Side-chain requirements of a minibinder against a DUF2283 domain-containing protein

The site on this DUF2283 domain-containing protein from Ailiglaciecola poses a problem of mixed chemistry. Its helices present aliphatic side chains beside acidic ones and an arginine, so a partner must cover hydrophobic surface while accommodating nearby charges. The starting binder is a 64-residue miniprotein that meets the site mainly through two helices. Every structure and every effect on binding described here is predicted by computation, and none is measured.

Target sequence: MPYKVFEEDDHVYVKFHHAVDALDIVQITADEAFIKPFREKRKVVHDFSFAKSVDIDMREIREIAVLSNVESNFTESLTGIVIPFDEEALERIEALSAAIRNEKWIVHIAKDYEHAKTLL

Starting binder sequence: SEKEKMKKILEKILKPVEYMDEEERSVYVDMVIRLMPKKFKGVDPEEVKKIVKKILKNKGISFL

In silico complex, binder last:
């Protein structure tokens, strides 16, 4: 598994360690270690800064947004904070935010986990 | 086996289709079918599609 899930007091922290692709993102949404605490806490930090590589293109970003929209059906508000792999990832994160077509999701970009924690 | 691992993953990641409309489902399922051969090399993409169709049929969902 190219990620590890940490349940914190008020959020879920997902830390990526290895090569990451779009299917890994999809699998997180089906992982019991993520689902249960995320439904309760409604806040997640996705930390890609320790990944070896991230291979997710713009088409895949738009497709992943379908899952984000489905997740919002279970709650009134969700917060996602992304710590990007590199500066090129910024465009893809903005595309994800734009493709999420509802006001239940708030998406932030943070430079590291300390910054991310100030945005929760 | 690789095929059995793939089937277990597919069953898990296809659960959300129950909460999708037809347009969302089409986009999502097509992505899943496209991505699985990248992860499970040596598995025939047509076999992936057959397995997905069977899982969806068991949920009462028709997918073309």
């Amino acid at each position: 598994m190219p990620y590890k899930v940490f349940e914190e007091d008020d959020h879920v922290y997902v830390k990526f360690h290895h090569a990451v692709d779009a299917l890994d993102i999809v699998q997180i949404t089906a992982d019991e270690a993520f689902i249960k605490p995320f439904r309760e806490k409604r806040k997640v930090v996705h930390d890609f800064s320790f990944a070896k590589s991230v291979d997710i293109d713009m088409r895949e970003i738009r497709e992943i947004a379908v899952l984000s929209n489905v997740e919002s059906n279970f709650t009134e508000s969700l917060t996602g904070i992304v710590i990007p792999f590199d500066e090129e990832a910024l465009e893809r994160i903005e595309a994800l935010s734009a493709a999420i077509r509802n006001e239940k999701w708030i998406v932030h970009i943070a430079k590291d986990y300390e910054h991310a924690k100030t945005l929760l | 086996s690789e095929k059995e691992k793939m089937k277990k993953i597919l069953e898990k990641i296809l659960k959300p289709v129950e909460y999708m409309d037809e347009e969302e489902r089409s986009v999502y399922v097509d992505m899943v079918i496209r991505l699985m051969p990248k992860k499970f090399k040596g598995v025939d993409p047509e076999e992936v599609k057959k397995i997905v169709k069977k899982i969806l049929k068991n949920k009462g969902i028709s997918f073309l």

Each variant mutates the running best, initially the starting binder, and is compared with it.

1. Glu24Met replaces an acid in the binder's second helix that lies against target Val66. The variant ranks worse. Methionine rests on target Val70 instead, and although hydrophobic contacts appear elsewhere, binder Val27 loses target Glu63. This position may prefer a polar side chain.

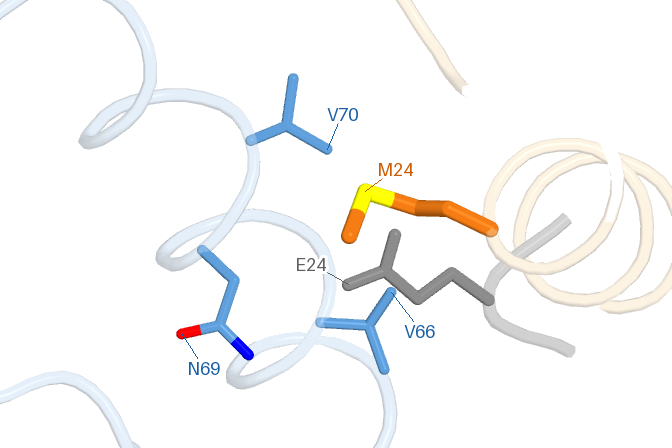
Glu24Met near target Val66, Asn69 and Val70, with the old side chain gray, the new one orange and target residues blue. Each close-up shows one of several predicted models, with close polar atoms joined by dashes; the text follows the consensus of the predictions, so the two can differ.

2. Arg34Tyr removes a second-helix arginine that forms a salt bridge with target Glu63 and lies along target Arg59, despite their like charges. The result is inferior by the score. Tyrosine touches target Arg59 and Glu60 but cannot form the bridge, which is probably worth more than relief from the repulsion.

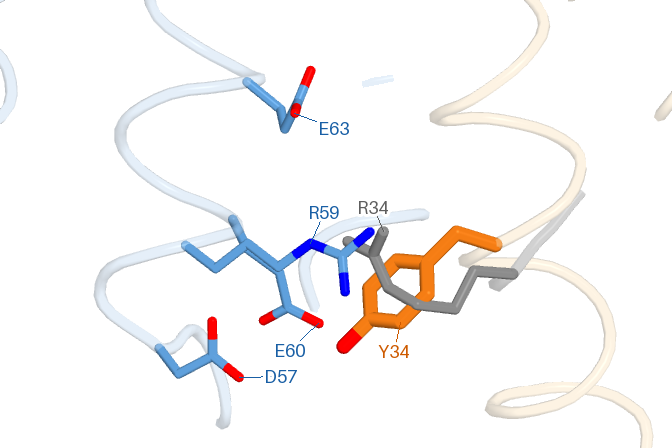
Arg34Tyr with target Arg59, Glu60 and Glu63.

3. Lys39Tyr alters a second-helix lysine that pairs with target Asp21 and Asp24 and leans on target Leu23. The ranking is essentially unchanged, and the mutation is not retained. Tyrosine keeps only the Leu23 contact, so either these salt bridges contribute little or the ring compensates for them.

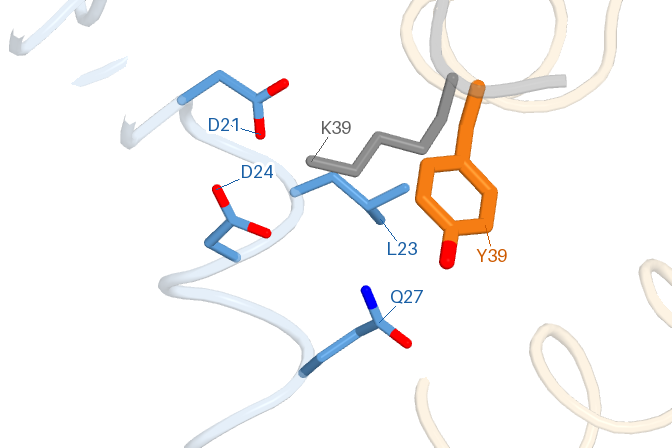
Lys39Tyr with target Asp21, Leu23 and Asp24.

4. Ile13Met changes a first-helix residue seated on target Val26 and Gln27. This variant ranks worse. Methionine reaches target Leu23 and Val26, while binder Ile9 also leaves target Gln27. A new salt bridge from binder Lys15 to target Glu32 apparently does not repay the disturbed packing.

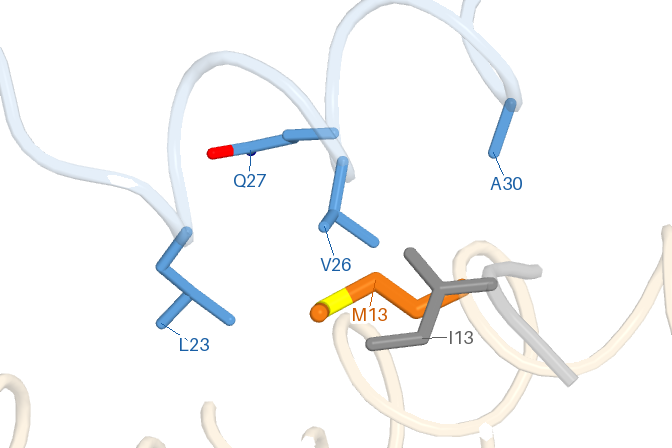
Ile13Met with target Leu23, Val26 and Gln27.

5. Glu24Asp, Tyr28Asp and Leu35Ile together alter the second helix, where the original residues touch, respectively, target Val66, target Val26 and Leu67, and target Ala22 and Leu23. The combination is far inferior by the score, and no reliable complex is predicted. Replacing an aromatic ring with a charge on hydrophobic surface is a plausible cause, but this variant cannot separate the three effects.

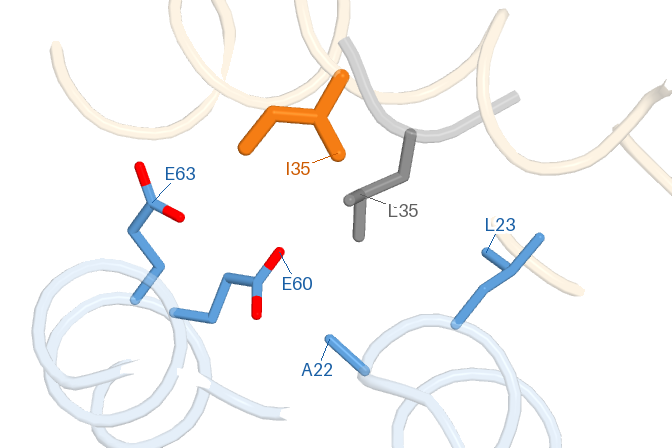
Leu35Ile, overlaid on the earlier design's pose, with target Ala22 and Leu23.

6. Met31Val shortens a second-helix side chain that spans target Val26 and Glu63. It ranks worse. Valine touches only Glu63, the binder shifts, and binder Tyr19, Glu24 and Val27 lose contacts. A short side chain branched at the β-carbon may fill this space poorly, and it is also less favorable in a helix.

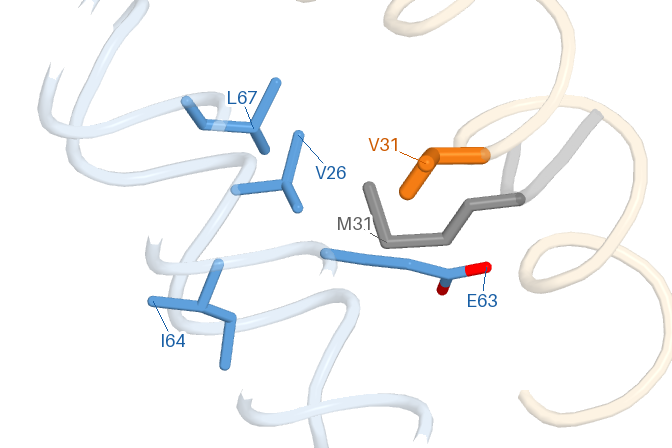
Met31Val with target Val26, Glu63 and Leu67.

7. Lys12Val replaces a first-helix lysine that only grazes target Ala30. By the score, the variant is inferior. Valine makes fuller contact with Ala30, so the contacts do not explain the outcome; its lower helix propensity may contribute.

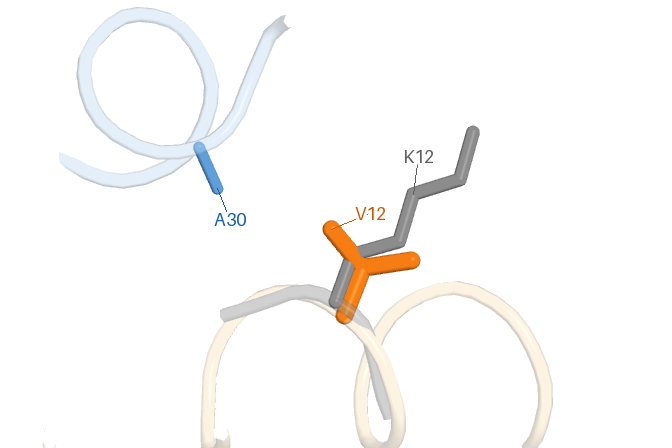
Lys12Val beside target Ala30.

8. Leu35Tyr enlarges the second-helix residue resting on target Ala22 and Leu23. The design ranks worse. Tyrosine keeps those contacts and adds a hydrogen bond to target Glu60, but binder Ile9 parts from target Gln27. The bulkier ring may be accommodated at the expense of fit elsewhere.

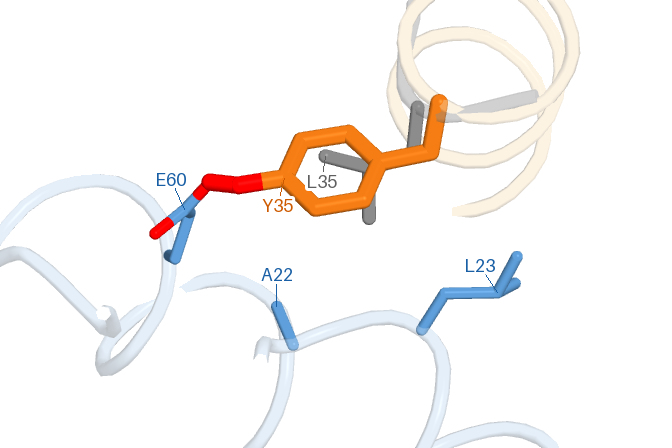
Leu35Tyr with target Ala22, Leu23 and Glu60.

9. Asp30Glu, Met31Lys and Arg34Ser change a second-helix cluster near target Glu63. Binder Asp30 pairs with target Arg59, Met31 touches target Val26 and Glu63, and Arg34 bridges to Glu63. The variant ranks far worse and yields no dependable binding geometry. Burying a lysine and removing the arginine's salt bridge could both be costly, though neither is isolated here.

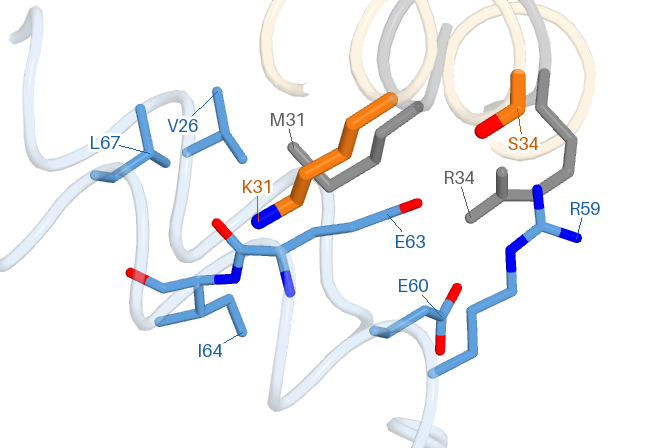
Met31Lys and Arg34Ser with target Val26, Arg59 and Glu63.

10. Glu24Asp, now alone, shortens the acid lying against target Val66. It is superior by the score and becomes the running best. Aspartate keeps that contact and hydrogen-bonds to target Asn69, while binder Pro16 and Tyr19 settle onto target Val70. The shorter side chain seems to position its carboxylate well and let its neighbors approach. The outcome of variant 5 therefore probably arises from the other mutations or their combination.

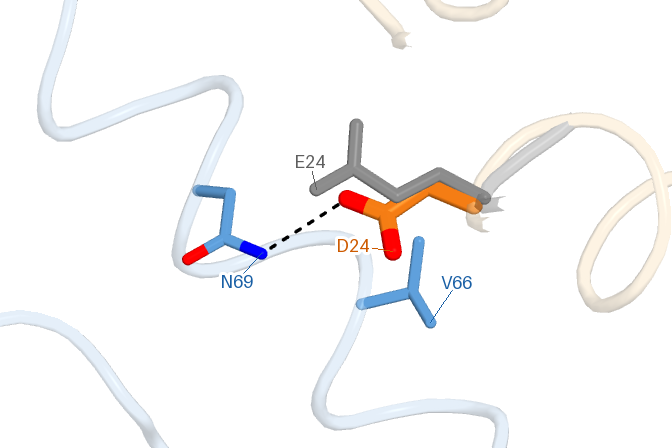
Glu24Asp with target Val66 and Asn69.

11. Val27Ile adds a carbon to a second-helix residue touching target Glu63 and Val66. The score does not distinguish it from the running best, which stands. Isoleucine makes the same contacts, suggesting that the extra bulk is tolerated but finds little to do.

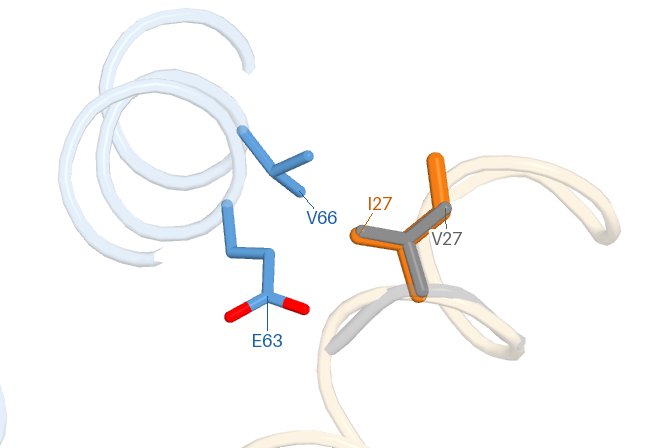
Val27Ile with target Glu63 and Val66.

12. Tyr19Trp, Arg34Trp and Leu35Val affect both helices. Binder Tyr19 lies on target Val70 and Phe74, Arg34 meets target Arg59 and Glu63, and Leu35 covers target Ala22 and Leu23. Together the mutations rank far worse, leaving the binder's placement uncertain. The lost salt bridge, reduced packing at position 35 and the bulk of the tryptophans may all contribute.

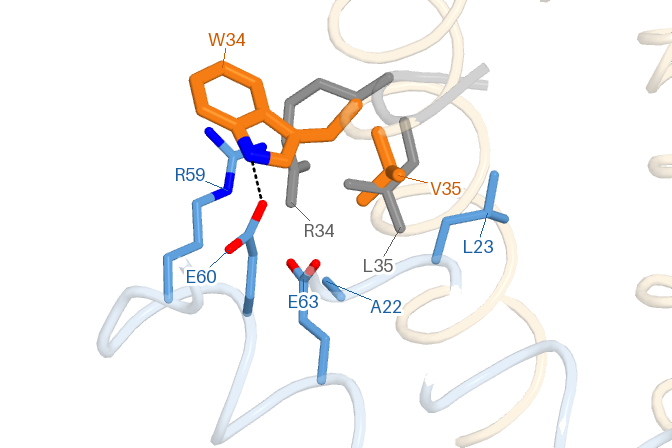
Arg34Trp and Leu35Val with target Ala22, Leu23, Arg59 and Glu63.

13. Met20Trp enlarges a residue in the loop between the binder's helices, where methionine touches target Val66 and Val70. The variant is inferior by the score. Tryptophan lies on target Leu67 and Val70, while binder Pro16 loses both and binder Tyr19 loses Val70. The indole appears to displace its neighbors.

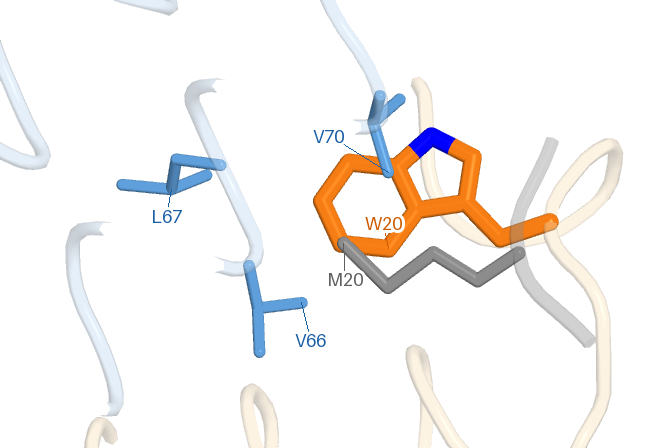
Met20Trp with target Val66, Leu67 and Val70.

14. Pro16Leu, Asp30Asn and Met31Leu are introduced together. In the running best, first-helix Pro16 touches target Leu67 and Val70, Asp30 has no persistent partner, and Met31 touches target Glu63. The variant ranks better, and all three mutations are carried forward. Binder Leu16 packs against target Thr29 and Ala30, Asn30 remains unengaged and Leu31 keeps Glu63, although Met20 loses target Val66. Replacing proline may regularize the helix while covering new surface, but no single mutation can be credited.

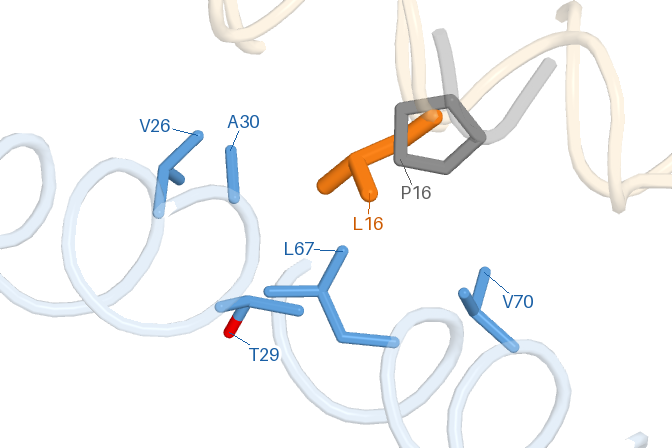
Pro16Leu with target Thr29, Ala30, Leu67 and Val70.

15. Ile13Val, Ser26Gln and Val27Ile alter the residue on target Val26 and Gln27, a second-helix serine without a regular partner, and the residue on target Glu63 and Val66. The variant ranks level with the running best and is set aside. The contacts are unchanged, which suggests that binder position 13 accepts a smaller branched hydrocarbon, at least in this combination.

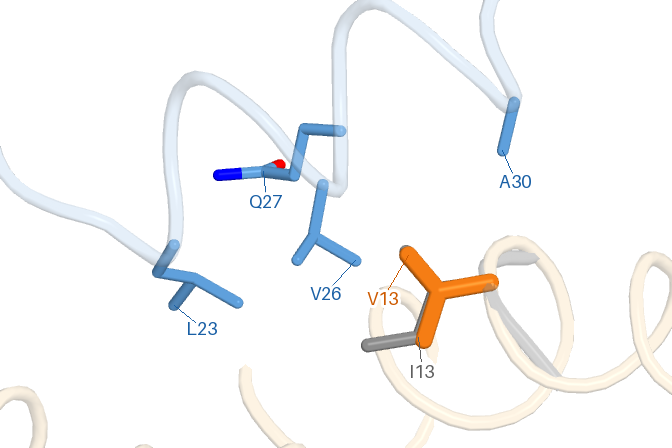
Ile13Val with target Val26 and Gln27.

16. Glu23Lys reverses the charge of a second-helix residue that makes no lasting contact with the target. The ranking hardly moves, and glutamate stays. Lysine likewise finds no partner, so charge here probably matters little.

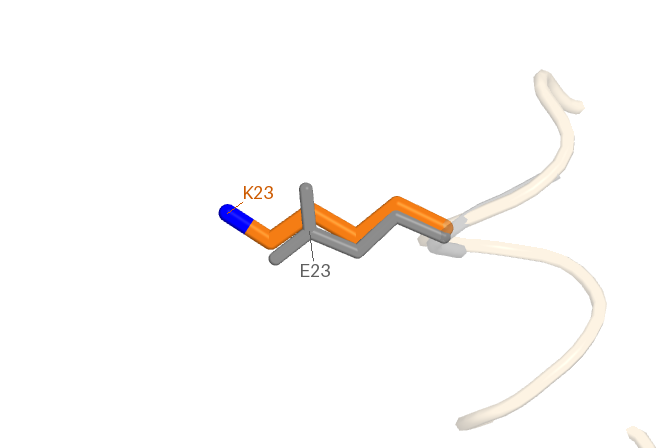
Glu23Lys, with no target residue near enough to be drawn.

17. Val27Ile, Tyr28Trp and Lys39Glu all fall in the second helix. Binder Val27 touches target Glu63 and Val66, Tyr28 covers target Val26 and Leu67, and Lys39 pairs with target Asp21 while touching Leu23. By the score, this combination is far inferior. The new residues keep their packing partners, but Glu39 now faces the like charge of Asp21, and binder Leu16 and Tyr19 lose target Ala30 and Val70, respectively. Since Val27Ile is neutral alone, repulsion and tryptophan bulk are the likelier causes.

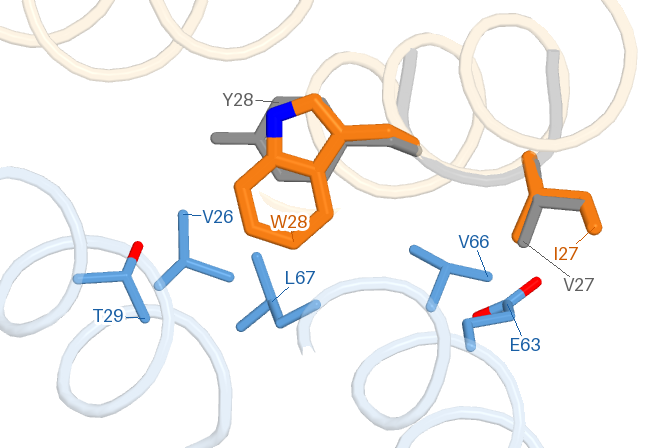
Tyr28Trp and Val27Ile with target Val26, Glu63, Val66 and Leu67.

18. Ile9Thr, Ile13Thr and Leu31Ile replace the first-helix isoleucines, which together cover target Val26 and Gln27, and the leucine against target Glu63. The variant ranks far worse. Binder Ile31 keeps its contact, but the threonines scarcely reach the target, and the hydrogen bonds from binder Asp24 to target Asn69 and from binder Tyr19 to target Asn73 disappear. Loss of hydrophobic anchoring probably loosens the interface, although branching at position 31 may share the responsibility.

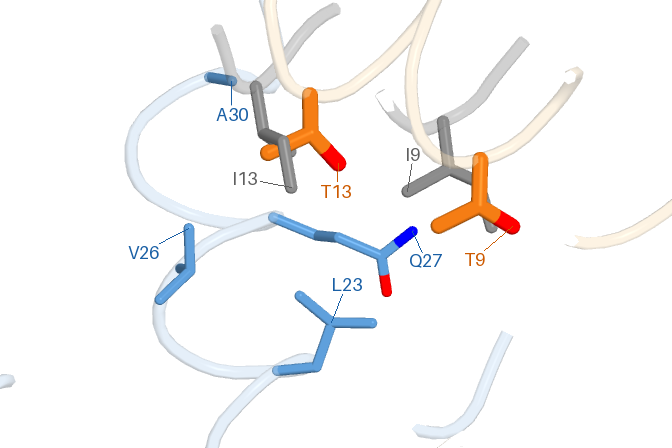
Ile13Thr and Ile9Thr with target Val26, Gln27 and Ala30.

19. Ile9Tyr, Leu31Gln and Lys38Ala change the residues that touch target Gln27, touch target Glu63 and form a salt bridge with target Glu60, respectively. The outcome is inferior by the score. Binder Tyr9 hydrogen-bonds to the backbone of target Leu23, and Gln31 to Glu63, but Ala38 has no partner. Binder Ile13, Leu35 and Lys39 also lose contacts. The new hydrogen bonds seem insufficient to offset the lost packing and salt bridges, though individual effects remain unresolved.

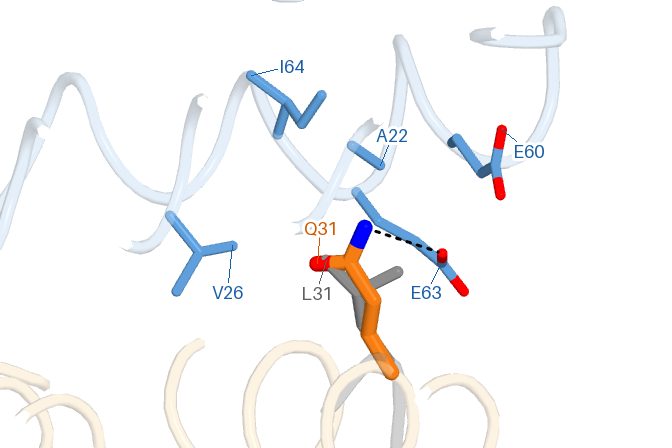
Leu31Gln with target Val26, Glu60 and Glu63.

The best design overall is variant 14, which carries Pro16Leu, Glu24Asp, Asp30Asn and Met31Leu. It ranks far better than the starting binder, and its interface is predicted with confidence.

Final binder sequence: SEKEKMKKILEKILKLVEYMDEEDRSVYVNLVIRLMPKKFKGVDPEEVKKIVKKILKNKGISFL

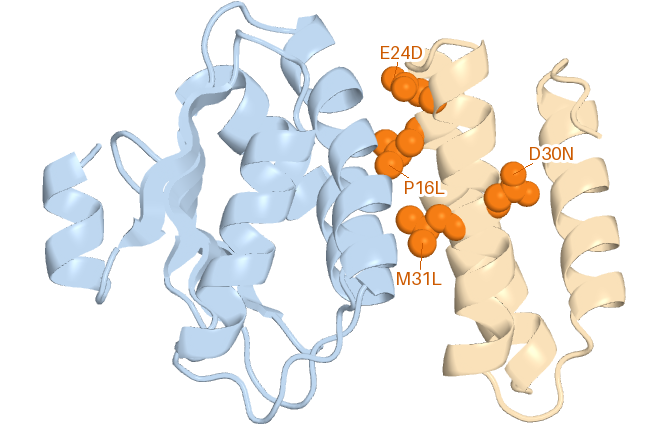
The final complex, with the target pale blue, the binder pale orange and side chains that differ from the start as orange spheres.

For this target, the predictions favor closely fitted hydrophobic side chains with polar partners at their margins. On the binder's first helix, aliphatic residues at positions 9, 13 and 16 cover target Val26, Gln27, Thr29 and Ala30, while Tyr19 and the loop residue Met20 meet target Val70. On the second, Tyr28 covers target Val26 and Leu67, Leu35 and Met36 meet target Leu23, and valine or isoleucine at position 27 meets target Val66. Position 31 appears to suit leucine or methionine. The favored polar partners are binder Asp24 for target Asn69 and binder Arg34 for target Glu63. Binder Lys38 pairs with target Glu60 but is not tested alone, and position 39 accepts lysine or tyrosine.

The predictions disfavor large aromatics at binder positions 20, 34 and 35, methionine at 13 and 24, and valine at 12 and 31. Less certainly, because the evidence comes from combined mutations, they disfavor polar residues at 9, 13 and 31, aspartate or tryptophan at 28, and an acid at 39. An added contact or hydrogen bond seems of little value when it disturbs the packing elsewhere.